# Edits to a Minibinder for a DUF4352 Domain-Containing Protein: Questions and Answers

The target is a DUF4352 domain-containing protein from Raineyella antarctica.

Target sequence: MAAVLVGAAALGAALFTTQQPPDRSPLPSPTPTVTASPEVLVPFRALVDYVSSEGSGRFAATGHGRIGGTTVVDLELTARTGRQTYTLVAYDQRGGRHTAEPMDASTPSPASGTIVAGQTVRGRVGFNAPPGPLVVALVNDRGEDVAALHIP

Starting binder sequence: DLDKYRKKAKQLADIKLKAAGYKDVEKIPVDLFIIDGKVKGIHFLPNGAVIGIFTVTEKDLNENQ

Co-folded model of the target and the binder:
């Protein structure tokens, strides 16, 4: 299993198109408007535009938190061109690798699946990881890291 | 412990980001993870977008002496 994220160096070199993301700074984090919600998720806006071997699109997180020992993340994945196969994986700081568990009944699943241009998958996933930051990666069916988000 | 890699990871991150055309690279955070048994530096924007992942080796730690 060579270089799971050694493609990170290739990712940096191969992603010259991502060095010019058009929305690098235009989206300031909004102030949460619902603090009394029974949901434990903190409003959070992270997004990255991706270009992959299958197409292009956007990978975003809109909230995160912990519920009963599970890190929970609200995600949005949009395919703008082509198609995108995906499995969500989180890396913790202790060497752990965690496959996403779907926490809602969305179809396609927010944890893994396939979408085509014009489709958006939105949903909640969980990672049974210890507390702390995670890198949540979008991995395609070829094992390539398409995009990733740093979740504090 | 990851702390011994921190200074070198930041140095490498700044070099890579400058080469990719980013400005004010000192303000772009780097975090350290262990992935597949290797120490990885993770560059990310303040909003969490990961813009690069690179390996930091023991050899890198010894390079500047």
């Amino acid at each position: 299993m060579a270089a799971v994220l050694v493609g990170a160096a290739a990712l940096g070199a191969a992603l010259f198109t991502t060095q010019q993301p058009p929305d690098r700074s235009p989206l300031p984090s909004p102030t949460p408007t619902v603090t009394a919600s029974p949901e434990v998720l903190v409003p959070f806006r992270a997004l990255v535009d991706y270009v992959s071997s299958e197409g292009s699109g956007r990978f975003a997180a809109t909230g995160h938190g912990r519920i009963g020992g599970t890190t929970v993340v609200d995600l949005e994945l949009t395919a703008r061109t082509g198609r995108q196969t995906y499995t969500l994986v989180a890396y913790d700081q202790r060497g752990g690798r965690h496959t996403a568990e779907p926490m809602d009944a969305s179809t396609p699943s927010p944890a893994s699946g396939t979408i085509v241009a014009g489709q958006t998958v939105r949903g909640r996933v969980g990672f049974n990881a210890p507390p702390g930051p995670l890198v949540v990666a979008l991995v395609n069916d070829r094992g390539e890291d398409v995009a990733a988000l740093h979740i504090p | 412990d990851l702390d011994k890699y921190r200074k070198k990871a930041k140095q490498l991150a700044d070099i890579k980001l400058k080469a990719a055309g980013y400005k004010d690279v000192e303000k772009i955070p780097v975090d350290l993870f262990i992935i597949d048994g290797k120490v990885k530096g993770i560059h990310f924007l303040p909003n969490g977008a990961v813009i690069g992942i690179f390996t930091v080796t023991e050899k890198d730690l010894n390079e500047n002496q």

Every structure and every binding outcome below is computed, and no measured affinity stands behind any of them.

Trial 1. The baseline, meaning the best design so far, is the starting binder. The edit is L45V, in the loop after the binder's second strand. Leu45 has no steady contact with the target. Verdict on L45V? Prediction: Detrimental, by a large margin. With Val45 the model no longer settles on a trustworthy placement against the target, so no new contacts can be read. Since Leu45 does not touch the target, its role is probably inside the binder, where the smaller valine may fill less space. The baseline stays as it was.

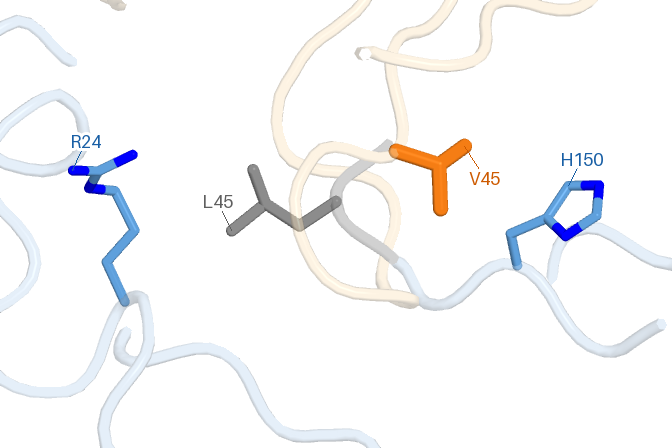
Close-up of L45V, with the old side chain gray, the new one orange and the target's Arg24 and His150 blue; the variant is laid onto the earlier design's pose. Only one of the repeated predictions is pictured each time, with dashes for its possible hydrogen bonds; some don't hold up in repeat predictions, and the text doesn't count them.

Trial 2. The edit is L32V, in the binder's first strand. The backbone of Leu32 hydrogen-bonds to the target's Gln93, while its side chain makes no listed contact. Could you give me your best estimate of whether L32V strengthens, weakens or preserves binding to the target? Prediction: Strengthens, by this estimate. Val32 keeps the backbone bond to Gln93. The pose shifts, and the neighboring Ile34 gains a backbone-to-backbone bond with Gln93 and packing against Arg94. Valine's branched shape generally suits a strand, which may help here. The baseline now carries Val32.

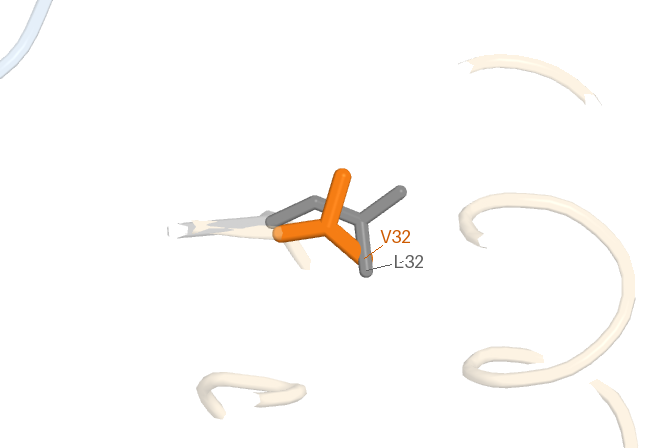
Close-up of L32V, with the old binder laid onto the new pose; no target residue is close enough to be drawn.

Trial 3. The edit is D31S, one position earlier in the same strand. Asp31 hydrogen-bonds to both Gln93 and His150 of the target. Classify the effect of D31S on interface affinity: enhancing, neutral, or detrimental? Prediction: Detrimental. Ser31 keeps the bond to His150 but loses the one to Gln93, and the pose shifts. Serine is shorter than aspartate and carries no charge, so it is probably a weaker polar partner at this spot. Asp31 stays in the baseline.

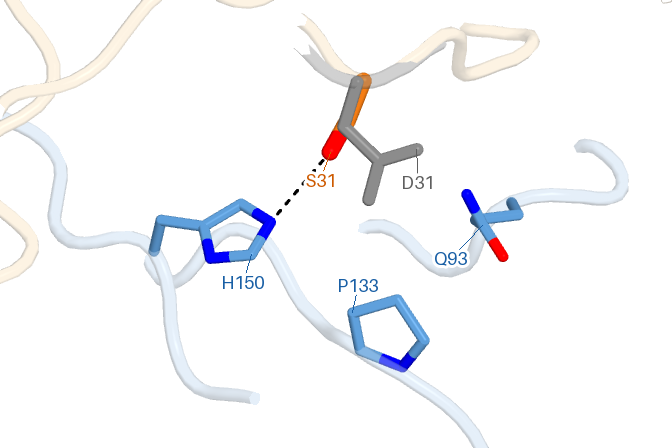
Close-up of D31S, with the target's Gln93, Pro133 and His150 drawn.

Trial 4. The edit is V50E, in the loop that follows the second strand. Val50 packs against the target's Ala148, Leu149 and His150, and its backbone pairs with that of Ala148. What is the expected affinity change for the V50E variant? Prediction: A decrease, and a large one. Glu50 has only loose contact with Val4, Leu5, Gly7 and Leu47 in a shifted pose. Elsewhere, Phe33 loses its packing on Tyr91, and Gly48 loses its backbone bond with His150. A charged side chain is likely a poor substitute for valine against such a largely nonpolar patch. The edit is dropped.

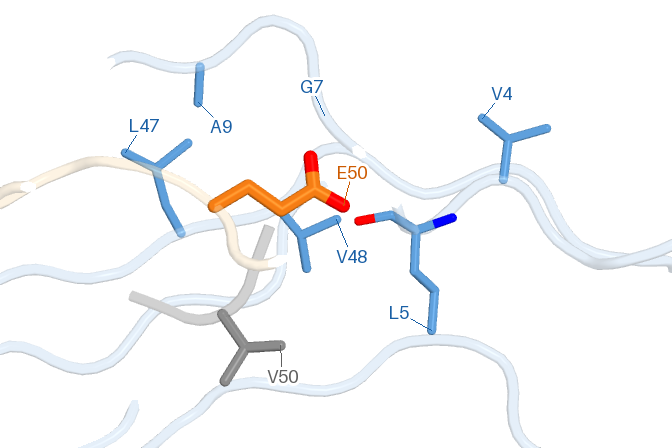
Close-up of V50E, with the target's Val4, Leu5, Gly7, Ala9, Leu47 and Val48 drawn and the old binder laid onto the new pose.

Trial 5. The edit is R6V, in the binder's first helix. Arg6 only grazes the target's Gln93. Verdict on R6V? Prediction: Detrimental. Val6 has no steady contact with the target, and in the shifted pose Ile34 loses its backbone bond with Gln93. A short nonpolar side chain probably offers the polar Gln93 little. Arg6 remains in the baseline.

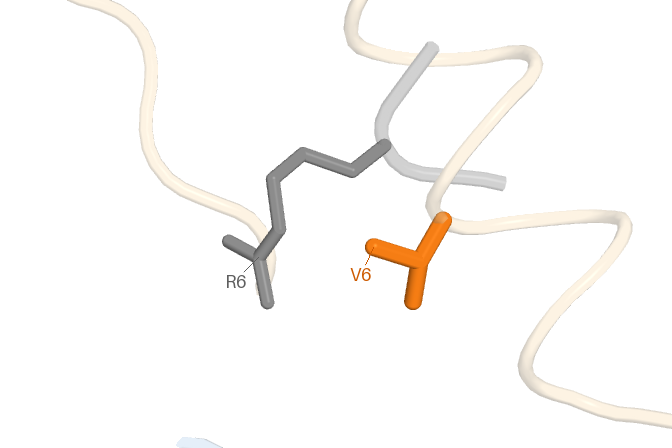
Close-up of R6V, with the old binder laid onto the new pose; no target residue is close enough to be drawn.

Trial 6. The edit is A49L, in the loop beside Val50. Ala49 sits lightly against the target's Ala46, Leu47, Val48, Ala148 and Leu149. Could you give me your best estimate of whether A49L strengthens, weakens or preserves binding to the target? Prediction: Weakens, by this estimate, and severely. Leu49 does pack against Val48, but the pose shifts and three hydrogen bonds disappear: Asp31 to His150, Ile34 to Gln93, and Val50 to Ala148. The larger side chain may be too bulky for the space Ala49 occupies. The baseline keeps Ala49.

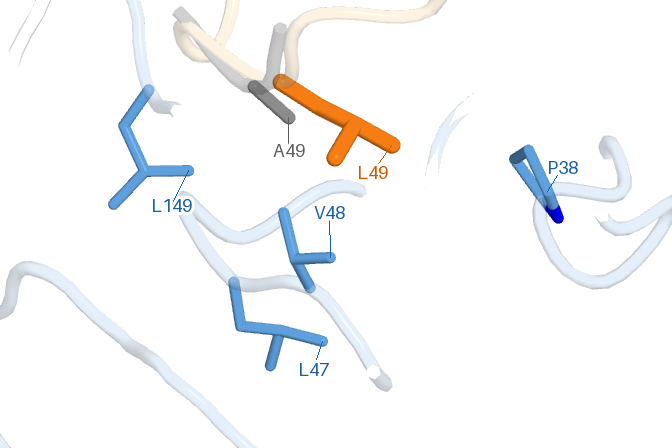
Close-up of A49L, with the target's Pro38, Leu47, Val48 and Leu149 drawn and the old binder laid onto the new pose.

Trial 7. The edit is L45G, returning to the loop position of trial 1, where Leu45 has no steady contact with the target. Classify the effect of L45G on interface affinity: enhancing, neutral, or detrimental? Prediction: Detrimental. Gly45 does not touch the target either. The pose shifts: Asn47 gains a backbone bond with the target's Leu47, while Asp31 loses its bond to His150, Ile34 its backbone bond with Gln93, and Val50 its packing on His150. Glycine has no side chain to replace leucine's bulk, which may leave the loop less well supported. Leu45 stays.

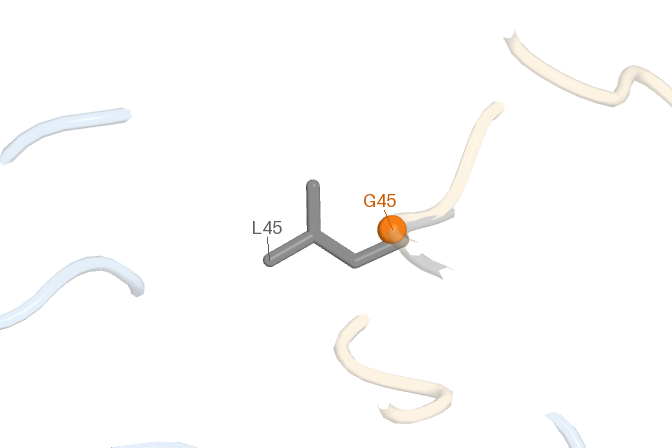
Close-up of L45G, with the old binder laid onto the new pose; no target residue is close enough to be drawn.

Trial 8. The edit is L45W, at the same position and against the same baseline, so the old residue again has no steady target contact. What is the expected affinity change for the L45W variant? Prediction: A decrease, and a large one. The model finds no placement it can trust, so there are no new contacts to interpret. Tryptophan is much larger than leucine and may not fit where leucine does. The baseline is unchanged.

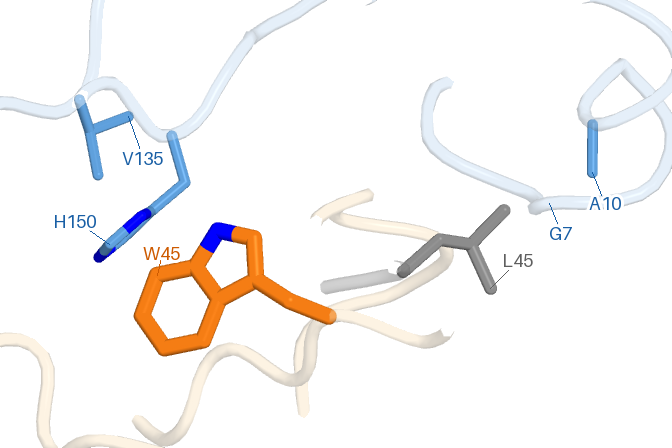
Close-up of L45W, with the target's Gly7, Ala10, Val135 and His150 drawn and the variant laid onto the earlier design's pose.

Trial 9. The edit is R6Y, at the helix position seen in trial 5. Arg6 still makes only slight contact with Gln93. Verdict on R6Y? Prediction: Beneficial. Tyr6 forms a hydrogen bond to Gln93, and the pose shifts. Tyrosine combines an aromatic ring with a polar hydroxyl group, which plausibly suits a polar neighbor such as glutamine better than the loose contact it replaces. The baseline now carries Tyr6 as well as Val32.

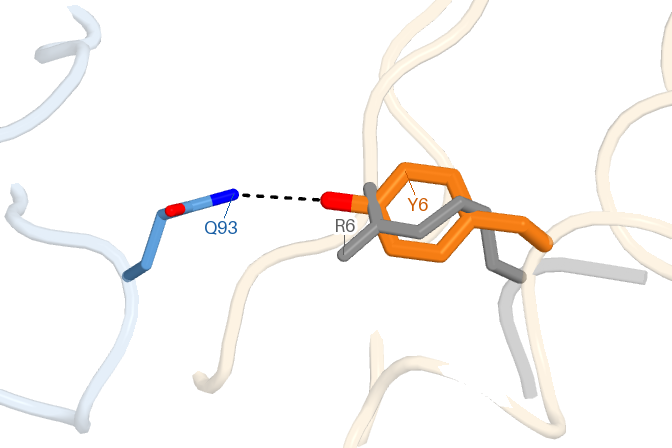
Close-up of R6Y, with the target's Gln93 drawn.

Trial 10. The edit is V25P, in a binder loop between the first helix and the first strand. Val25 has no steady contact with the target. Could you give me your best estimate of whether V25P strengthens, weakens or preserves binding to the target? Prediction: Weakens, by this estimate. Pro25 makes no steady contact either, though the pose shifts. The contacts do not explain the result; proline's rigid backbone may disturb the local fold. Val25 is retained.

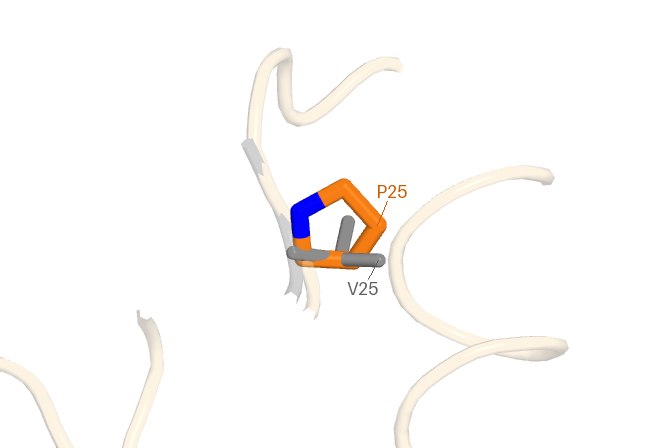
Close-up of V25P, with the old binder laid onto the new pose; no target residue is close enough to be drawn.

Trial 11. The edit is L2D, near the start of the first helix. In the current baseline, Leu2 packs against the target's Gln93 and Arg94. Classify the effect of L2D on interface affinity: enhancing, neutral, or detrimental? Prediction: Detrimental. Asp2 has no steady contact with the target, and the pose shifts. The likely cost is the lost nonpolar packing; the acidic side chain forms no modelled contact with the basic Arg94 to make up for it. The edit is set aside.

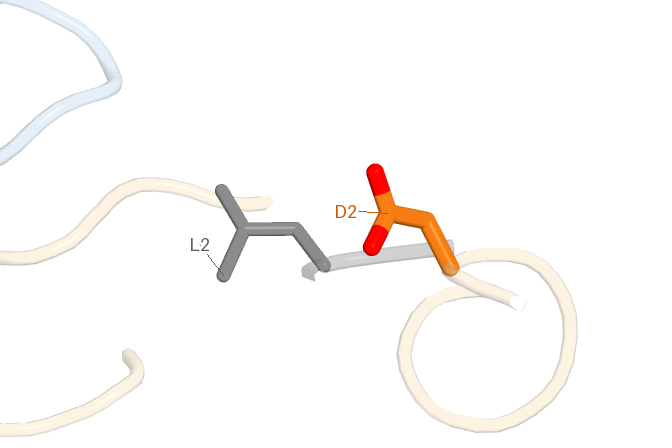
Close-up of L2D, with the old binder laid onto the new pose; no target residue is close enough to be drawn.

Trial 12. The edit is H43I, in the second strand. His43 has no steady contact with the target. What is the expected affinity change for the H43I variant? Prediction: An increase. Ile43 does not touch the target either, and the pose shifts, so the contacts leave the gain unexplained. Isoleucine generally suits strands well, and a steadier binder is one possible reason. The baseline now carries Ile43 alongside Tyr6 and Val32.

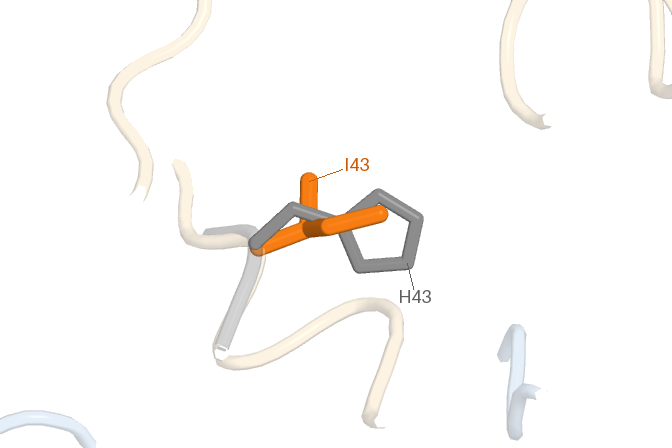
Close-up of H43I, with the old binder laid onto the new pose; no target residue is close enough to be drawn.

Trial 13. The edit is A49M, at the loop position of trial 6. Ala49 now packs against the target's Val48. Verdict on A49M? Prediction: Detrimental. Met49 packs against Val48 too, in a shifted pose. As with leucine at this position, the contact survives but the outlook worsens, so extra bulk is probably the problem. Ala49 stays in the baseline.

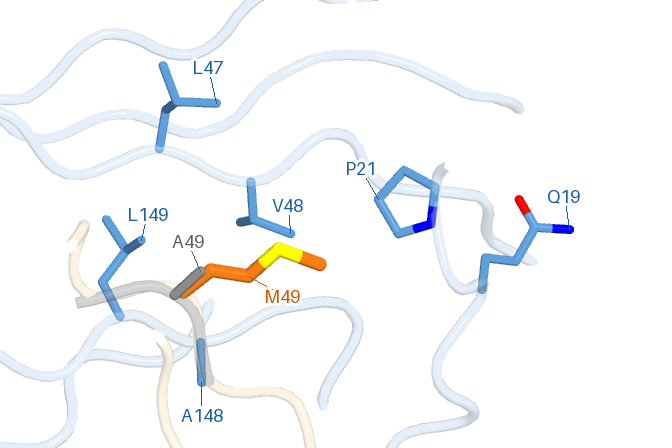
Close-up of A49M, with the target's Gln19, Pro21, Leu47, Val48, Ala148 and Leu149 drawn and the old binder laid onto the new pose.

Trial 14. The edit is F44Q, in the second strand. Phe44 packs against the target's His150. Could you give me your best estimate of whether F44Q strengthens, weakens or preserves binding to the target? Prediction: Weakens, by this estimate, and by a wide margin. Gln44 still packs on His150 and even adds a hydrogen bond to it, while the pose shifts. That added bond apparently does not make up for losing a large aromatic, nonpolar side chain. Phe44 is kept.

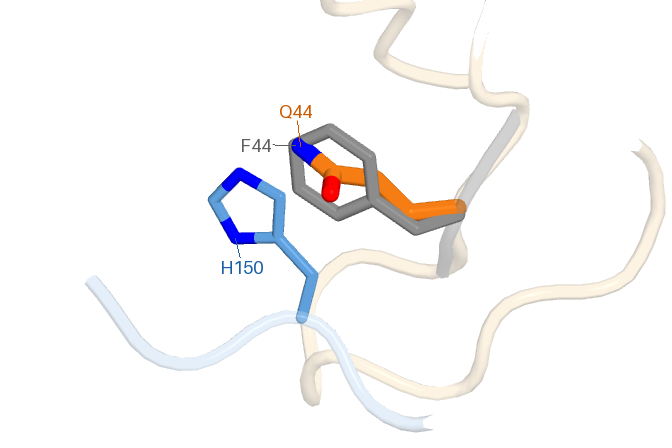
Close-up of F44Q, with the target's His150 drawn.

Trial 15. The edit is V32L, which reverses the change of trial 2 now that Tyr6 and Ile43 are present. The backbone of Val32 hydrogen-bonds to Gln93. Classify the effect of V32L on interface affinity: enhancing, neutral, or detrimental? Prediction: Detrimental. Leu32 keeps the backbone bond, but the pose shifts and Tyr6 loses its hydrogen bond to Gln93. Valine's better fit to a strand may again be the reason, and the preference holds on both backgrounds. Val32 remains.

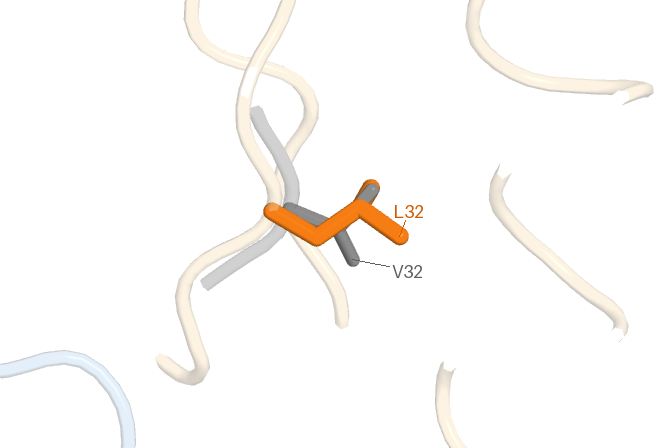
Close-up of V32L, with the old binder laid onto the new pose; no target residue is close enough to be drawn.

Trial 16. The edit is V50R, at the loop position of trial 4. Val50 packs against Ala148, Leu149 and His150 and pairs backbone to backbone with Ala148. What is the expected affinity change for the V50R variant? Prediction: A decrease, and a large one. The model gives no dependable placement, so the contacts of Arg50 cannot be judged. Glutamate also fares very badly here, so a charge of either sign seems unsuited to this nonpolar site. The baseline does not change.

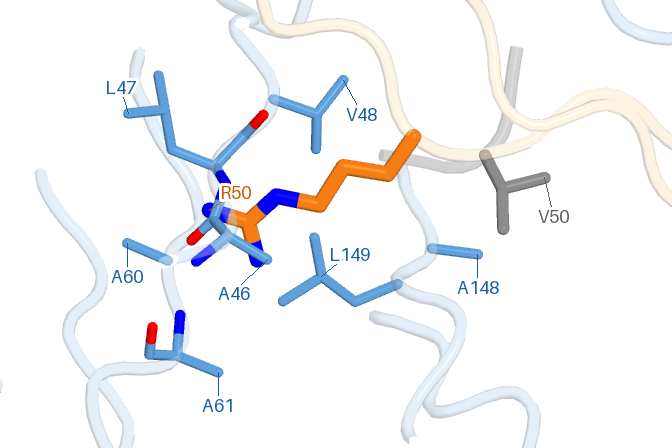
Close-up of V50R, with the target's Ala46, Leu47, Val48, Ala60, Ala61, Ala148 and Leu149 drawn and the variant laid onto the earlier design's pose.

Trial 17. The edit is K16Y, in the first helix. Lys16 has no steady contact with the target. Verdict on K16Y? Prediction: Neutral. Tyr16 packs against the target's Ala9 in a shifted pose, yet binding is expected to stay about the same. One contact with a small alanine may simply add too little to matter. The edit is not carried forward.

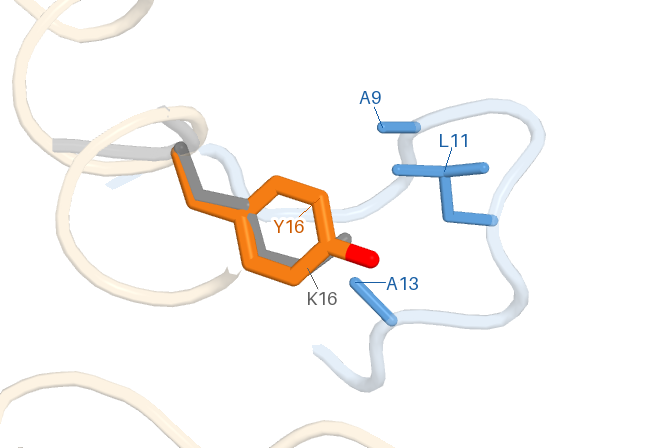
Close-up of K16Y, with the target's Ala9, Leu11 and Ala13 drawn and the old binder laid onto the new pose.

Trial 18. The edit is F33H, in the first strand. Phe33 packs against seven target residues: Tyr91, Asp92, Gln93, Pro133, Leu134, Val135 and His150. Could you give me your best estimate of whether F33H strengthens, weakens or preserves binding to the target? Prediction: Weakens, by this estimate. The side chain of His33 hydrogen-bonds to the backbone of Tyr91 and Asp92, but its packing shrinks to Asp92, Gln93, Leu134 and Val135, and the pose shifts. A smaller, more polar ring probably gives up more nonpolar contact than the new bonds repay. Phe33 stays.

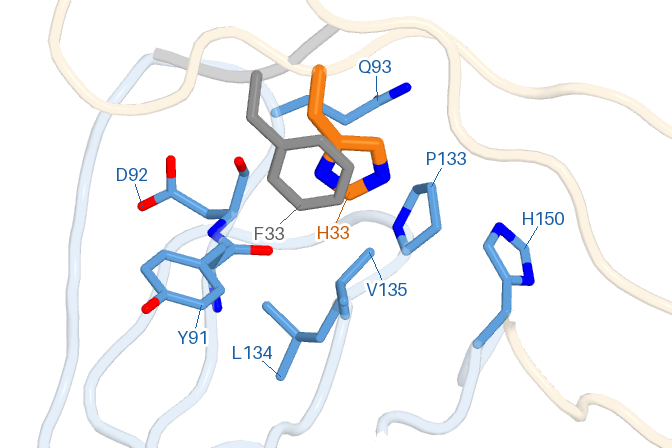
Close-up of F33H, with the target's Tyr91, Asp92, Gln93, Pro133, Leu134, Val135 and His150 drawn.

Trial 19. The edit is V50I, once more at the loop position where Val50 packs on Ala148, Leu149 and His150 and pairs with the backbone of Ala148. Classify the effect of V50I on interface affinity: enhancing, neutral, or detrimental? Prediction: Detrimental. Ile50 keeps all of those contacts and adds packing on Val135, so the contact list does not explain the loss. The pose shifts, and the slightly larger side chain may fit less comfortably. Val50 is kept.

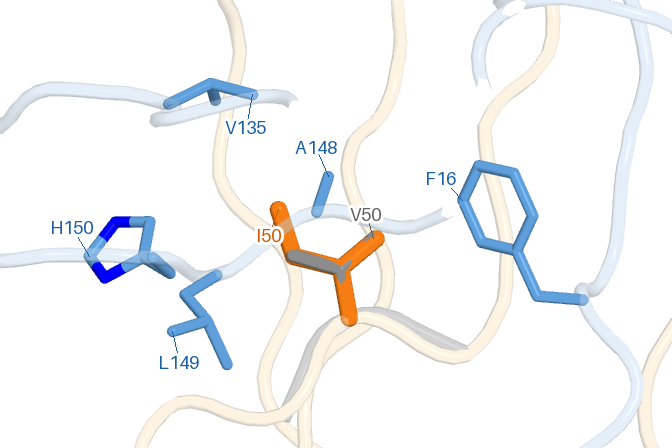
Close-up of V50I, with the target's Phe16, Val135, Ala148, Leu149 and His150 drawn and the old binder laid onto the new pose.

Which design is the overall best? It is the baseline set in trial 12, carrying L32V, R6Y and H43I, and it is predicted to bind far better than the starting design.

Final binder sequence: DLDKYYKKAKQLADIKLKAAGYKDVEKIPVDVFIIDGKVKGIIFLPNGAVIGIFTVTEKDLNENQ

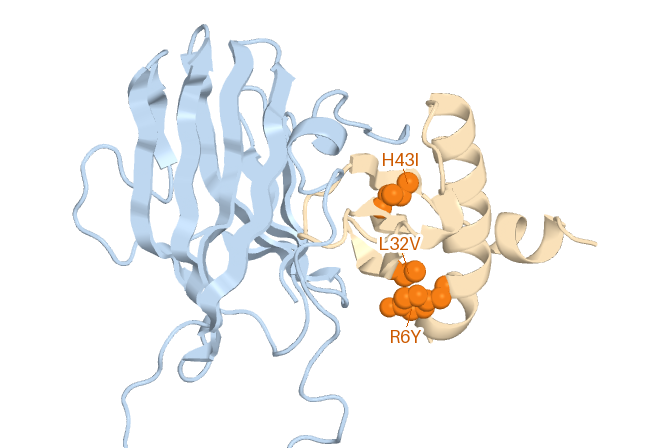
The whole final complex, with the target pale blue, the binder pale orange and the side chains that differ from the start shown as orange spheres.

What does this target want from a binder? The predictions favor a nonpolar core with a few well-placed polar contacts around it. Phe33 and Phe44 should stay large and aromatic: histidine at 33 and glutamine at 44 both lose ground despite gaining hydrogen bonds. Position 50 favors valine, facing Ala148, Leu149 and His150; charged residues there are the clearest thing to avoid, and even isoleucine is expected to do worse. Position 49 favors small alanine beside Val48, since leucine and methionine both lower the prediction.

The target's Gln93 and His150 favor polar partners. Asp31 reaches both, and serine is a weaker stand-in. At position 6, tyrosine bonds to Gln93 and is preferred to arginine, while valine does worse than arginine. At position 2, leucine is preferred to aspartate, on the evidence of a single edit.

Some positions matter without steady target contact. Leu45 is preferred to valine, glycine and tryptophan, Val25 to proline, and Ile43 to histidine, perhaps because they support the binder's own fold. Val32 is preferred to leucine in both directions of the swap, although either residue keeps the backbone bond to Gln93. Position 16 appears tolerant, as tyrosine there changes little. Because the pose shifts with most edits, these reasons remain inferences, and the predictions themselves still await measurement.